Student: This site on acylphosphatase from Pseudomonadota mixes greasy side chains, charges of both signs and strand backbone. How can an antibody Fv satisfy them all?

Target: MAAGAPCGYFHEMLLHLRIYGRVQGVGFRHYLTRAARQLGLYGWVRNRSDGSVEAVACGSEEAVQQLLAWSQRGPSAAFVERVESQPWEGETPKADFVQRSTI

Starting Fv: VH: QVQLVQSGAEVKKPGASVKVSCKASGYSFTSHPMNWVRQATGQGLEWMGWMVPVFGNTGYAQKFQGRVTMTRNTSISTAYMELSSLRSEDTAVYYCAREMYRLGVTEPGGMGVWGQGTTVTVSS VL: QSVLTQPPSVSAAPGQKVTISCSGSSSNIGRFAVYWYQQLPGTAPKLLIYSNNKRPSGIPDRFSGSKSGTSATLGITGLQTGDEADYYCGTRQESPGYVFVFGGGTKLTVL

The two are predicted to dock like this:
Amino acid sequence: MAAGAPCGYFHEMLLHLRIYGRVQGVGFRHYLTRAARQLGLYGWVRNRSDGSVEAVACGSEEAVQQLLAWSQRGPSAAFVERVESQPWEGETPKADFVQRSTI
Amino acid sequence: QVQLVQSGAEVKKPGASVKVSCKASGYSFTSHPMNWVRQATGQGLEWMGWMVPVFGNTGYAQKFQGRVTMTRNTSISTAYMELSSLRSEDTAVYYCAREMYRLGVTEPGGMGVWGQGTTVTVSS
Amino acid sequence: QSVLTQPPSVSAAPGQKVTISCSGSSSNIGRFAVYWYQQLPGTAPKLLIYSNNKRPSGIPDRFSGSKSGTSATLGITGLQTGDEADYYCGTRQESPGYVFVFGGGTKLTVL
Repeated sequence: MAAGAPCGYFHEMLLHLRIYGRVQGVGFRHYLTRAARQLGLYGWVRNRSDGSVEAVACGSEEAVQQLLAWSQRGPSAAFVERVESQPWEGETPKADFVQRSTI
Repeated sequence: QVQLVQSGAEVKKPGASVKVSCKASGYSFTSHPMNWVRQATGQGLEWMGWMVPVFGNTGYAQKFQGRVTMTRNTSISTAYMELSSLRSEDTAVYYCAREMYRLGVTEPGGMGVWGQGTTVTVSS
Repeated sequence: QSVLTQPPSVSAAPGQKVTISCSGSSSNIGRFAVYWYQQLPGTAPKLLIYSNNKRPSGIPDRFSGSKSGTSATLGITGLQTGDEADYYCGTRQESPGYVFVFGGGTKLTVL
């Protein structure tokens, strides 16, 4: 992936995910990061103080939808209650898929 | 059009295994979780488990844990359900069912597209 | 024997209204979205209601769903002979991982 390429260029999808349930302390960020990288996505994932996991993913529509499908179940230790998704209106991620600090 | 086409009817002896296939077309096979549901003659629907095709991860209903394996071949957009150690009470119609996807809020459990069913008869 | 209880059968004449109940608990209906499925004789089930009260494209608005507490209800108005089918509620059951459960089903007879 070229450094500094803007997300959303040429048929890319930029999606915000909020994942609710027993989703912290179960490796969710680690496995989501691994899945996203295997799918060629860039963006980020973080814990939220309300107990949810938040992610932004950018890439092909198919790859973003594959990550969303995986997120319905998550890693084996997780209990995903629901996934909220919508177009991301915030800062566009620049490169790679990374974990961010809890907020 | 979105379609799930299942393999044909099977007749098995007790103790054997059966593997039912479910070929998807008209959508991105790897972008939707798949469920398997069965229905004995004159009985209700019984959920068996799920599989997410992109990575092949699964979860099974406790009743079938240890006897069922759900797999896929993404190159031919096909899901499989194998049930082993068959008994007469496993006689049923077996369905694959794709979960719906909706941008916004997704709560797992909406099985929006169903295969036609595969009759499995376990005769003594 | 299902954790979701439905009446075994209901009946009504064409044009009338019927309701089909689905009783559960705080660990299923009280927590998770309820789905309804219609199964016409000799066919695969079809999704009729999702997310408690929403209809997929192609489902007429005479079919409705609602949920209150630990119970859900499917309503059918303007009953037609083609509505004669088995109806199932379904929802998630609280447990480790993902577990889905169906109600026992209700046979609707249109007389």

Tutor: We can compare variants, though all structures and binding effects here are inferred by computation, not observed. Numbering is sequential along each chain, and binder residues are labelled heavy or light.

Student: What does the first step, heavy Pro108Tyr, do?

Tutor: It ranks about level, so the starting design remains the current lead. Proline grazes target Gln72, Arg73 and Glu81; tyrosine grazes only Gln72. Backbone hydrogen bonds to target Val83 and Ser85 are lost, while heavy Leu103 gains target Met13.

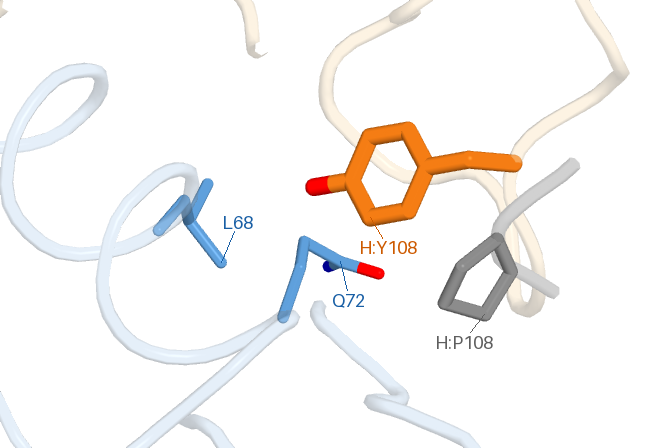
Heavy Pro108Tyr near target Leu68 and Gln72, old binder overlaid on the new pose, with the old side chain gray, the new orange and the target blue. The close-ups each come from a single predicted structure, whose polar contacts are dashed; the text counts only contacts that most of the models share.

Student: And light Phe32Leu with light Arg92Gln?

Tutor: Computed binding goes up, and both carry forward. Leucine keeps the contact with target Phe79 and adds Glu81. Glutamine, like arginine, lies against Phe79 and hydrogen-bonds to the target Val80 backbone. Smaller side chains may fit better here, but neither change is tested alone.

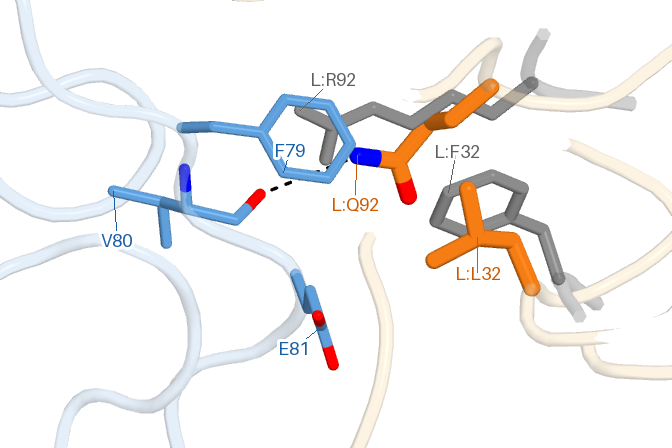
Light Phe32Leu and Arg92Gln beside target Phe79, Val80 and Glu81.

Student: What about heavy Glu107Asn?

Tutor: It ranks better and becomes the current lead. Glutamate has no steady partner, whereas asparagine hydrogen-bonds to the target Glu81 backbone. An amide can donate that bond, and removing negative charge near Glu81 probably helps. Heavy Thr106 also recovers its backbone pairing with target Val83, lost in the previous step.

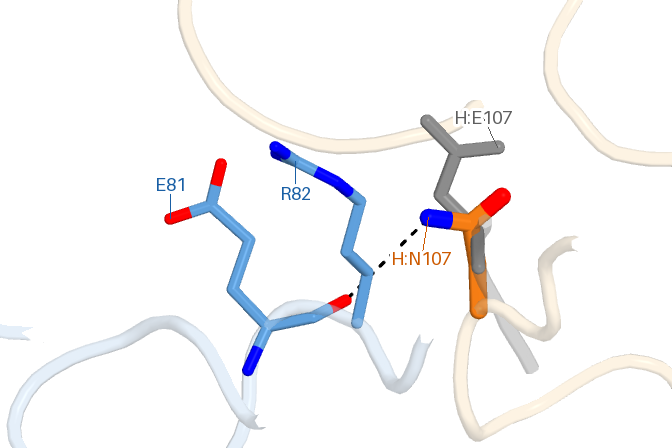
Heavy Glu107Asn beside target Glu81 and Arg82.

Student: Heavy Phe55Tyr, heavy Pro108Phe and light Leu32Gly?

Tutor: They rank far worse. In the current lead, heavy Phe55 nestles among target Ala35, Gln38, Leu39 and Trp70, and heavy Pro108 meets target Gln72 and Val80. A buried hydroxyl, crowding or lost leucine packing could each hurt, but the variant has no reliable pose to inspect.

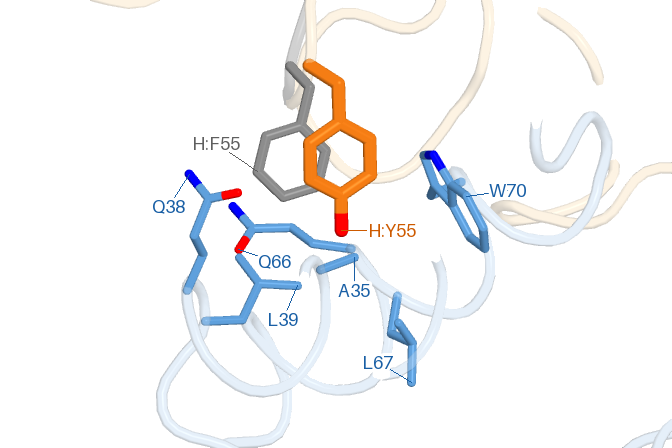
Heavy Phe55Tyr overlaid on the earlier pose, near target Ala35, Gln38, Leu39 and Trp70.

Student: How about heavy Tyr101Met with light Leu32Asp and Ser95Lys?

Tutor: Computed binding drops sharply, and the binder cannot be placed with confidence. The replaced tyrosine touches target Leu68 and bonds to the Gln65 backbone, while the serine's backbone bonds to target Arg22. Aspartate would put negative charge beside target Glu81, a plausible liability.

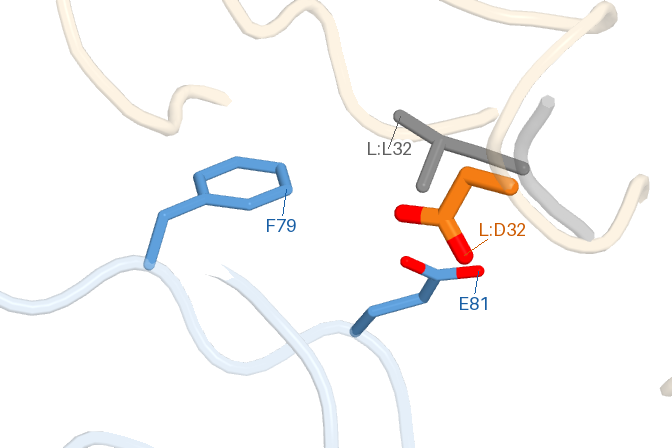
Light Leu32Asp overlaid on the earlier pose, beside target Phe79 and Glu81.

Student: And light Leu32Asp with light Ser95His?

Tutor: This also scores far below the current lead, with no dependable pose. Suspicion falls on the shared aspartate, though both steps replace light Ser95 too.

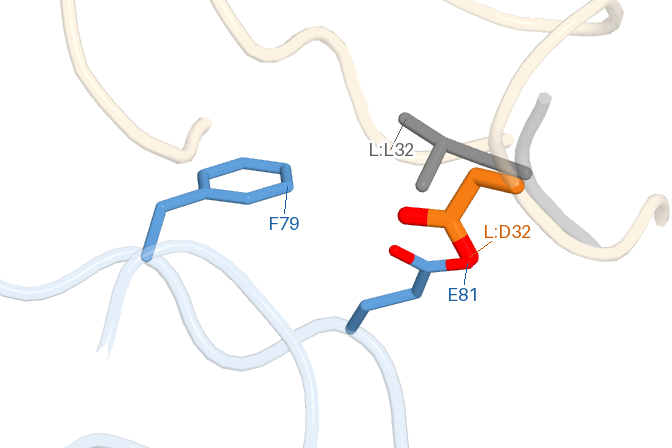
Target Phe79 and Glu81 with light Leu32Asp, superimposed on the earlier pose.

Student: What does light Glu94Tyr do?

Tutor: The ranking hardly moves, so it is not kept. Tyrosine rests against target Phe79, which glutamate only brushes, yet the added contact brings no clear gain.

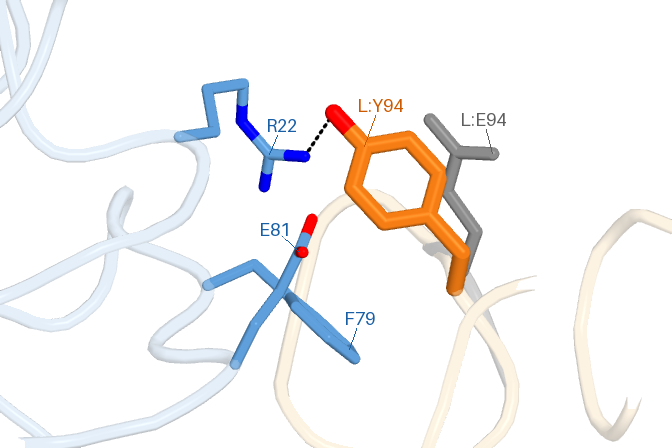
Light Glu94Tyr near target Arg22, Phe79 and Glu81.

Student: Heavy His32Tyr, heavy Thr106Ser and light Gln92Arg?

Tutor: The calculation disfavors them. Either ring at heavy 32 only skims target Ala69. Serine touches target Glu84 but loses threonine's backbone pairing with Val83. Arginine keeps the bond to target Val80 but loses Phe79. Either loss might explain the decline.

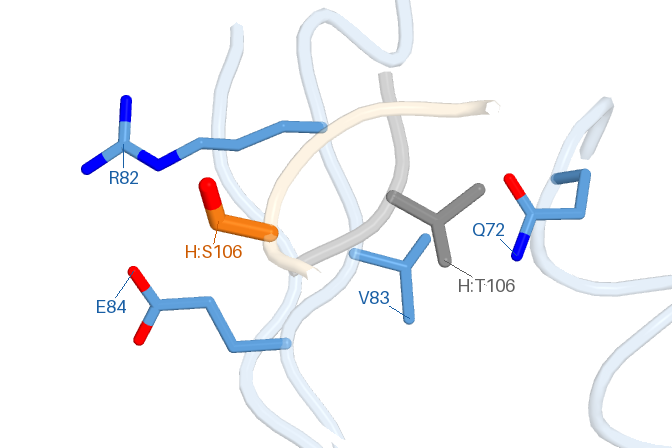
Heavy Thr106Ser among target Gln72, Arg82, Val83 and Glu84.

Student: What about heavy Leu103Phe, heavy Asn107Thr and light Leu32Asp?

Tutor: The modelled interaction gets weaker. Heavy 103 shifts from target Ser85 to Met13 and Leu15, and heavy 107 trades its bond to target Glu81 for contact with Arg82. The aspartate loses target Phe79 and sits close to Glu81, suggesting repulsion. A pose survives, however, so aspartate alone may not explain the earlier collapses.

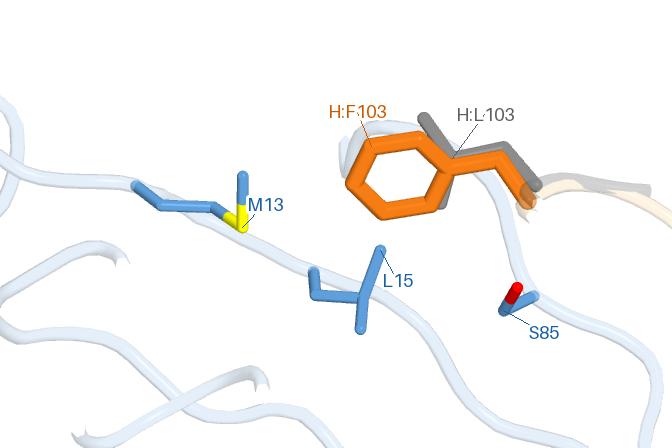
Heavy Leu103Phe near target Met13, Leu15 and Ser85.

Student: And heavy Gly104His, heavy Pro108Tyr and light Gly97Met?

Tutor: Together they rank worse. Histidine keeps glycine's backbone pairing with target Ser85 and reaches Pro87, but tyrosine gives up proline's packing against target Gln72 and Val80. Methionine loses even the faint contacts of light Gly97. The bond from heavy Thr106 to target Val83 also disappears, as with heavy Pro108Tyr alone, which scores level, so the cause is uncertain.

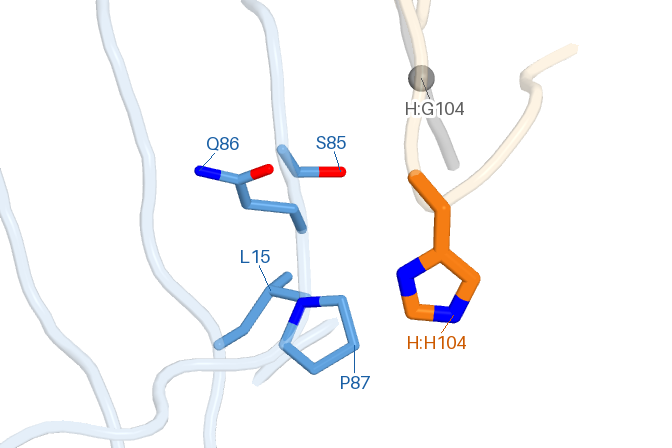
Heavy Gly104His near target Leu15, Ser85, Gln86 and Pro87.

Student: How does heavy Pro108Thr fare?

Tutor: Computed binding is essentially unchanged, and proline stays. Threonine still contacts target Gln72 and adds hydrogen bonds to the Val80 and Glu81 backbone. Those may only repay the cost of taking polar groups out of water.

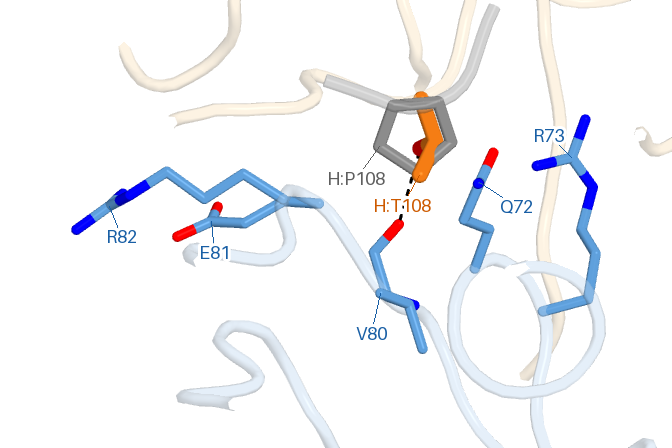
Heavy Pro108Thr beside target Gln72, Val80 and Glu81.

Student: Light Pro96Gly?

Tutor: It scores about the same and is set aside. Light 96 and light Ser95 both lose their backbone bonds to target Arg22, suggesting these contribute little.

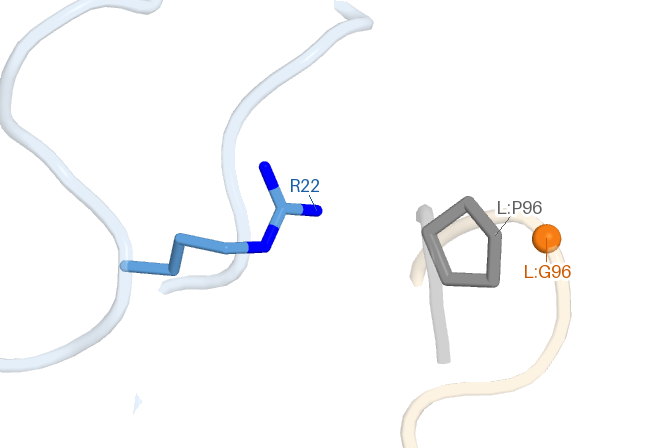
Light Pro96Gly near target Arg22.

Student: What of heavy Val54Leu with light Leu32Asn and Gln92Arg?

Tutor: They are strongly disfavored by the calculation, and no trustworthy pose emerges. Heavy Val54 normally meets target Gln66, and both light residues lie against target Phe79. Disturbing that patch may be costly, but the changes cannot be separated.

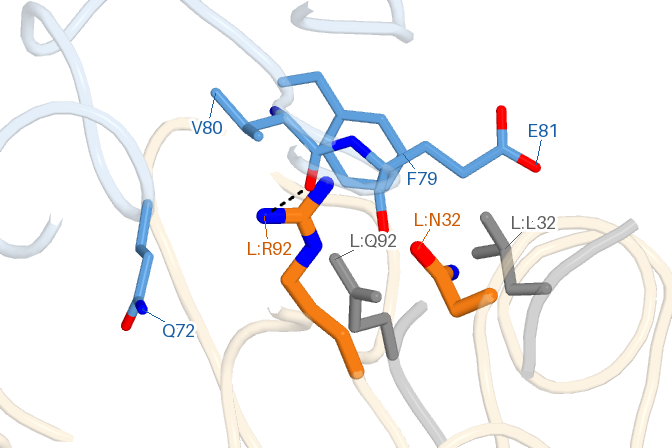
Light Leu32Asn and Gln92Arg overlaid on the earlier pose, near target Phe79, Val80 and Glu81.

Student: And heavy Tyr101Val with light Glu94Met and Pro96Val?

Tutor: This scores above the current lead and replaces it. Heavy Val101 gives up tyrosine's bond to target Gln65, keeps Leu68 and adds Gln72. Methionine settles against target Phe79, which glutamate scarcely reaches, and light Val96 retains the backbone bond to target Arg22. Better nonpolar packing is plausible, though light Glu94Tyr reaches Phe79 without benefit, and no single change can claim the credit.

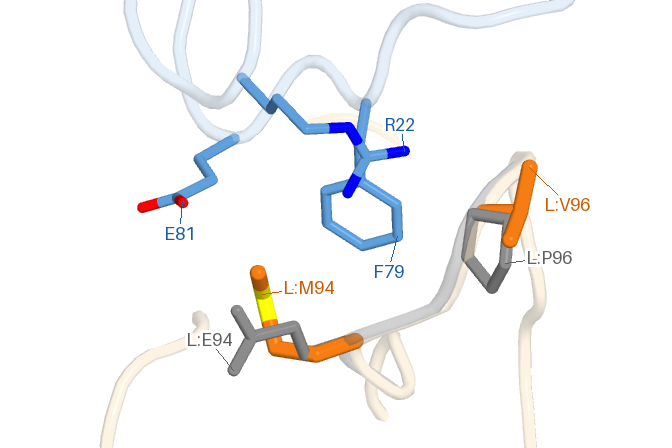
Light Glu94Met and Pro96Val near target Arg22, Phe79 and Glu81.

Student: Light Ser95Asn with light Gly97Ile?

Tutor: The pair ranks about even and is not adopted. Asparagine preserves the bond to target Arg22, which uses the binder's backbone. Isoleucine, like glycine, only grazes target Arg22 and Phe79.

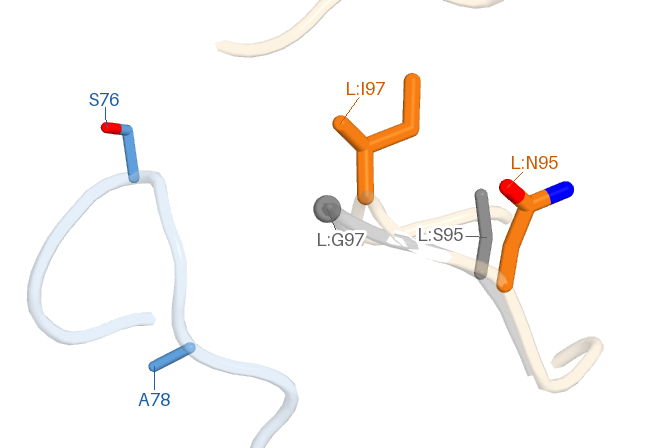
Light Ser95Asn and Gly97Ile near target Ser76 and Ala78.

Student: What about light Val96Gly?

Tutor: The modelled interaction holds steady, and valine stays. Glycine makes the same backbone bond to target Arg22, so this side chain seems dispensable.

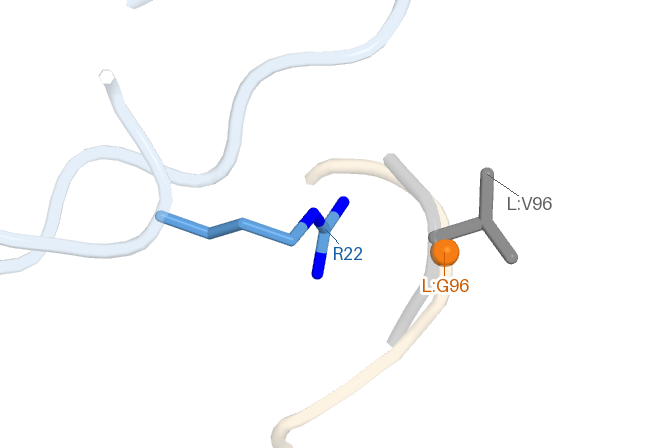
Light Val96Gly near target Arg22.

Student: Which design is best overall?

Tutor: The current lead, which ranks far better than the start. It carries heavy Tyr101Val and Glu107Asn, plus light Phe32Leu, Arg92Gln, Glu94Met and Pro96Val.

Final Fv: VH: QVQLVQSGAEVKKPGASVKVSCKASGYSFTSHPMNWVRQATGQGLEWMGWMVPVFGNTGYAQKFQGRVTMTRNTSISTAYMELSSLRSEDTAVYYCAREMVRLGVTNPGGMGVWGQGTTVTVSS VL: QSVLTQPPSVSAAPGQKVTISCSGSSSNIGRLAVYWYQQLPGTAPKLLIYSNNKRPSGIPDRFSGSKSGTSATLGITGLQTGDEADYYCGTQQMSVGYVFVFGGGTKLTVL

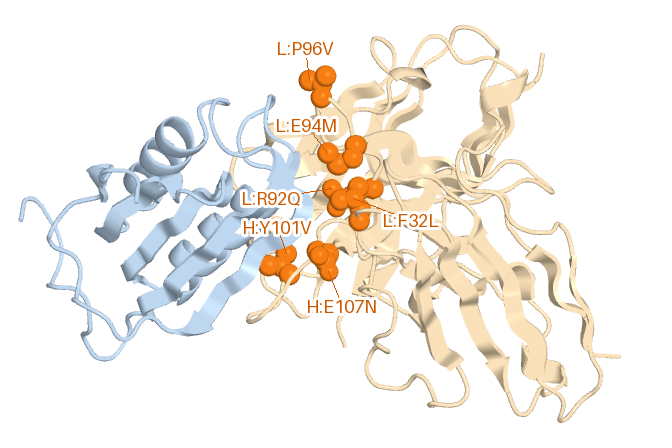
The final complex, target pale blue and binder pale orange, with side chains that differ from the start as orange spheres.

Student: So what does this target want?

Tutor: The predictions favor a heavy-chain loop that hydrogen-bonds along the target strand: heavy Gly104 to target Ser85, heavy Thr106 to target Val83, and a neutral amide at heavy 107 to target Glu81, the only gain isolated to one change. Around target Phe79 they favor light Leu32 with Gln92, and light Met94 in combination with a compact heavy Val101 against target Leu68.

The modelled interface also retains heavy Phe55 in its largely hydrophobic patch, and surrounds target Arg73 with heavy Trp50, light Tyr98 and a salt bridge from heavy Glu99, though none is tested individually. Light 96 is tolerant. The predictions argue against acid at heavy 107 and, from combined changes only, against glycine, aspartate or asparagine at light 32 and arginine at light 92. Extra contacts alone do not reliably raise computed binding.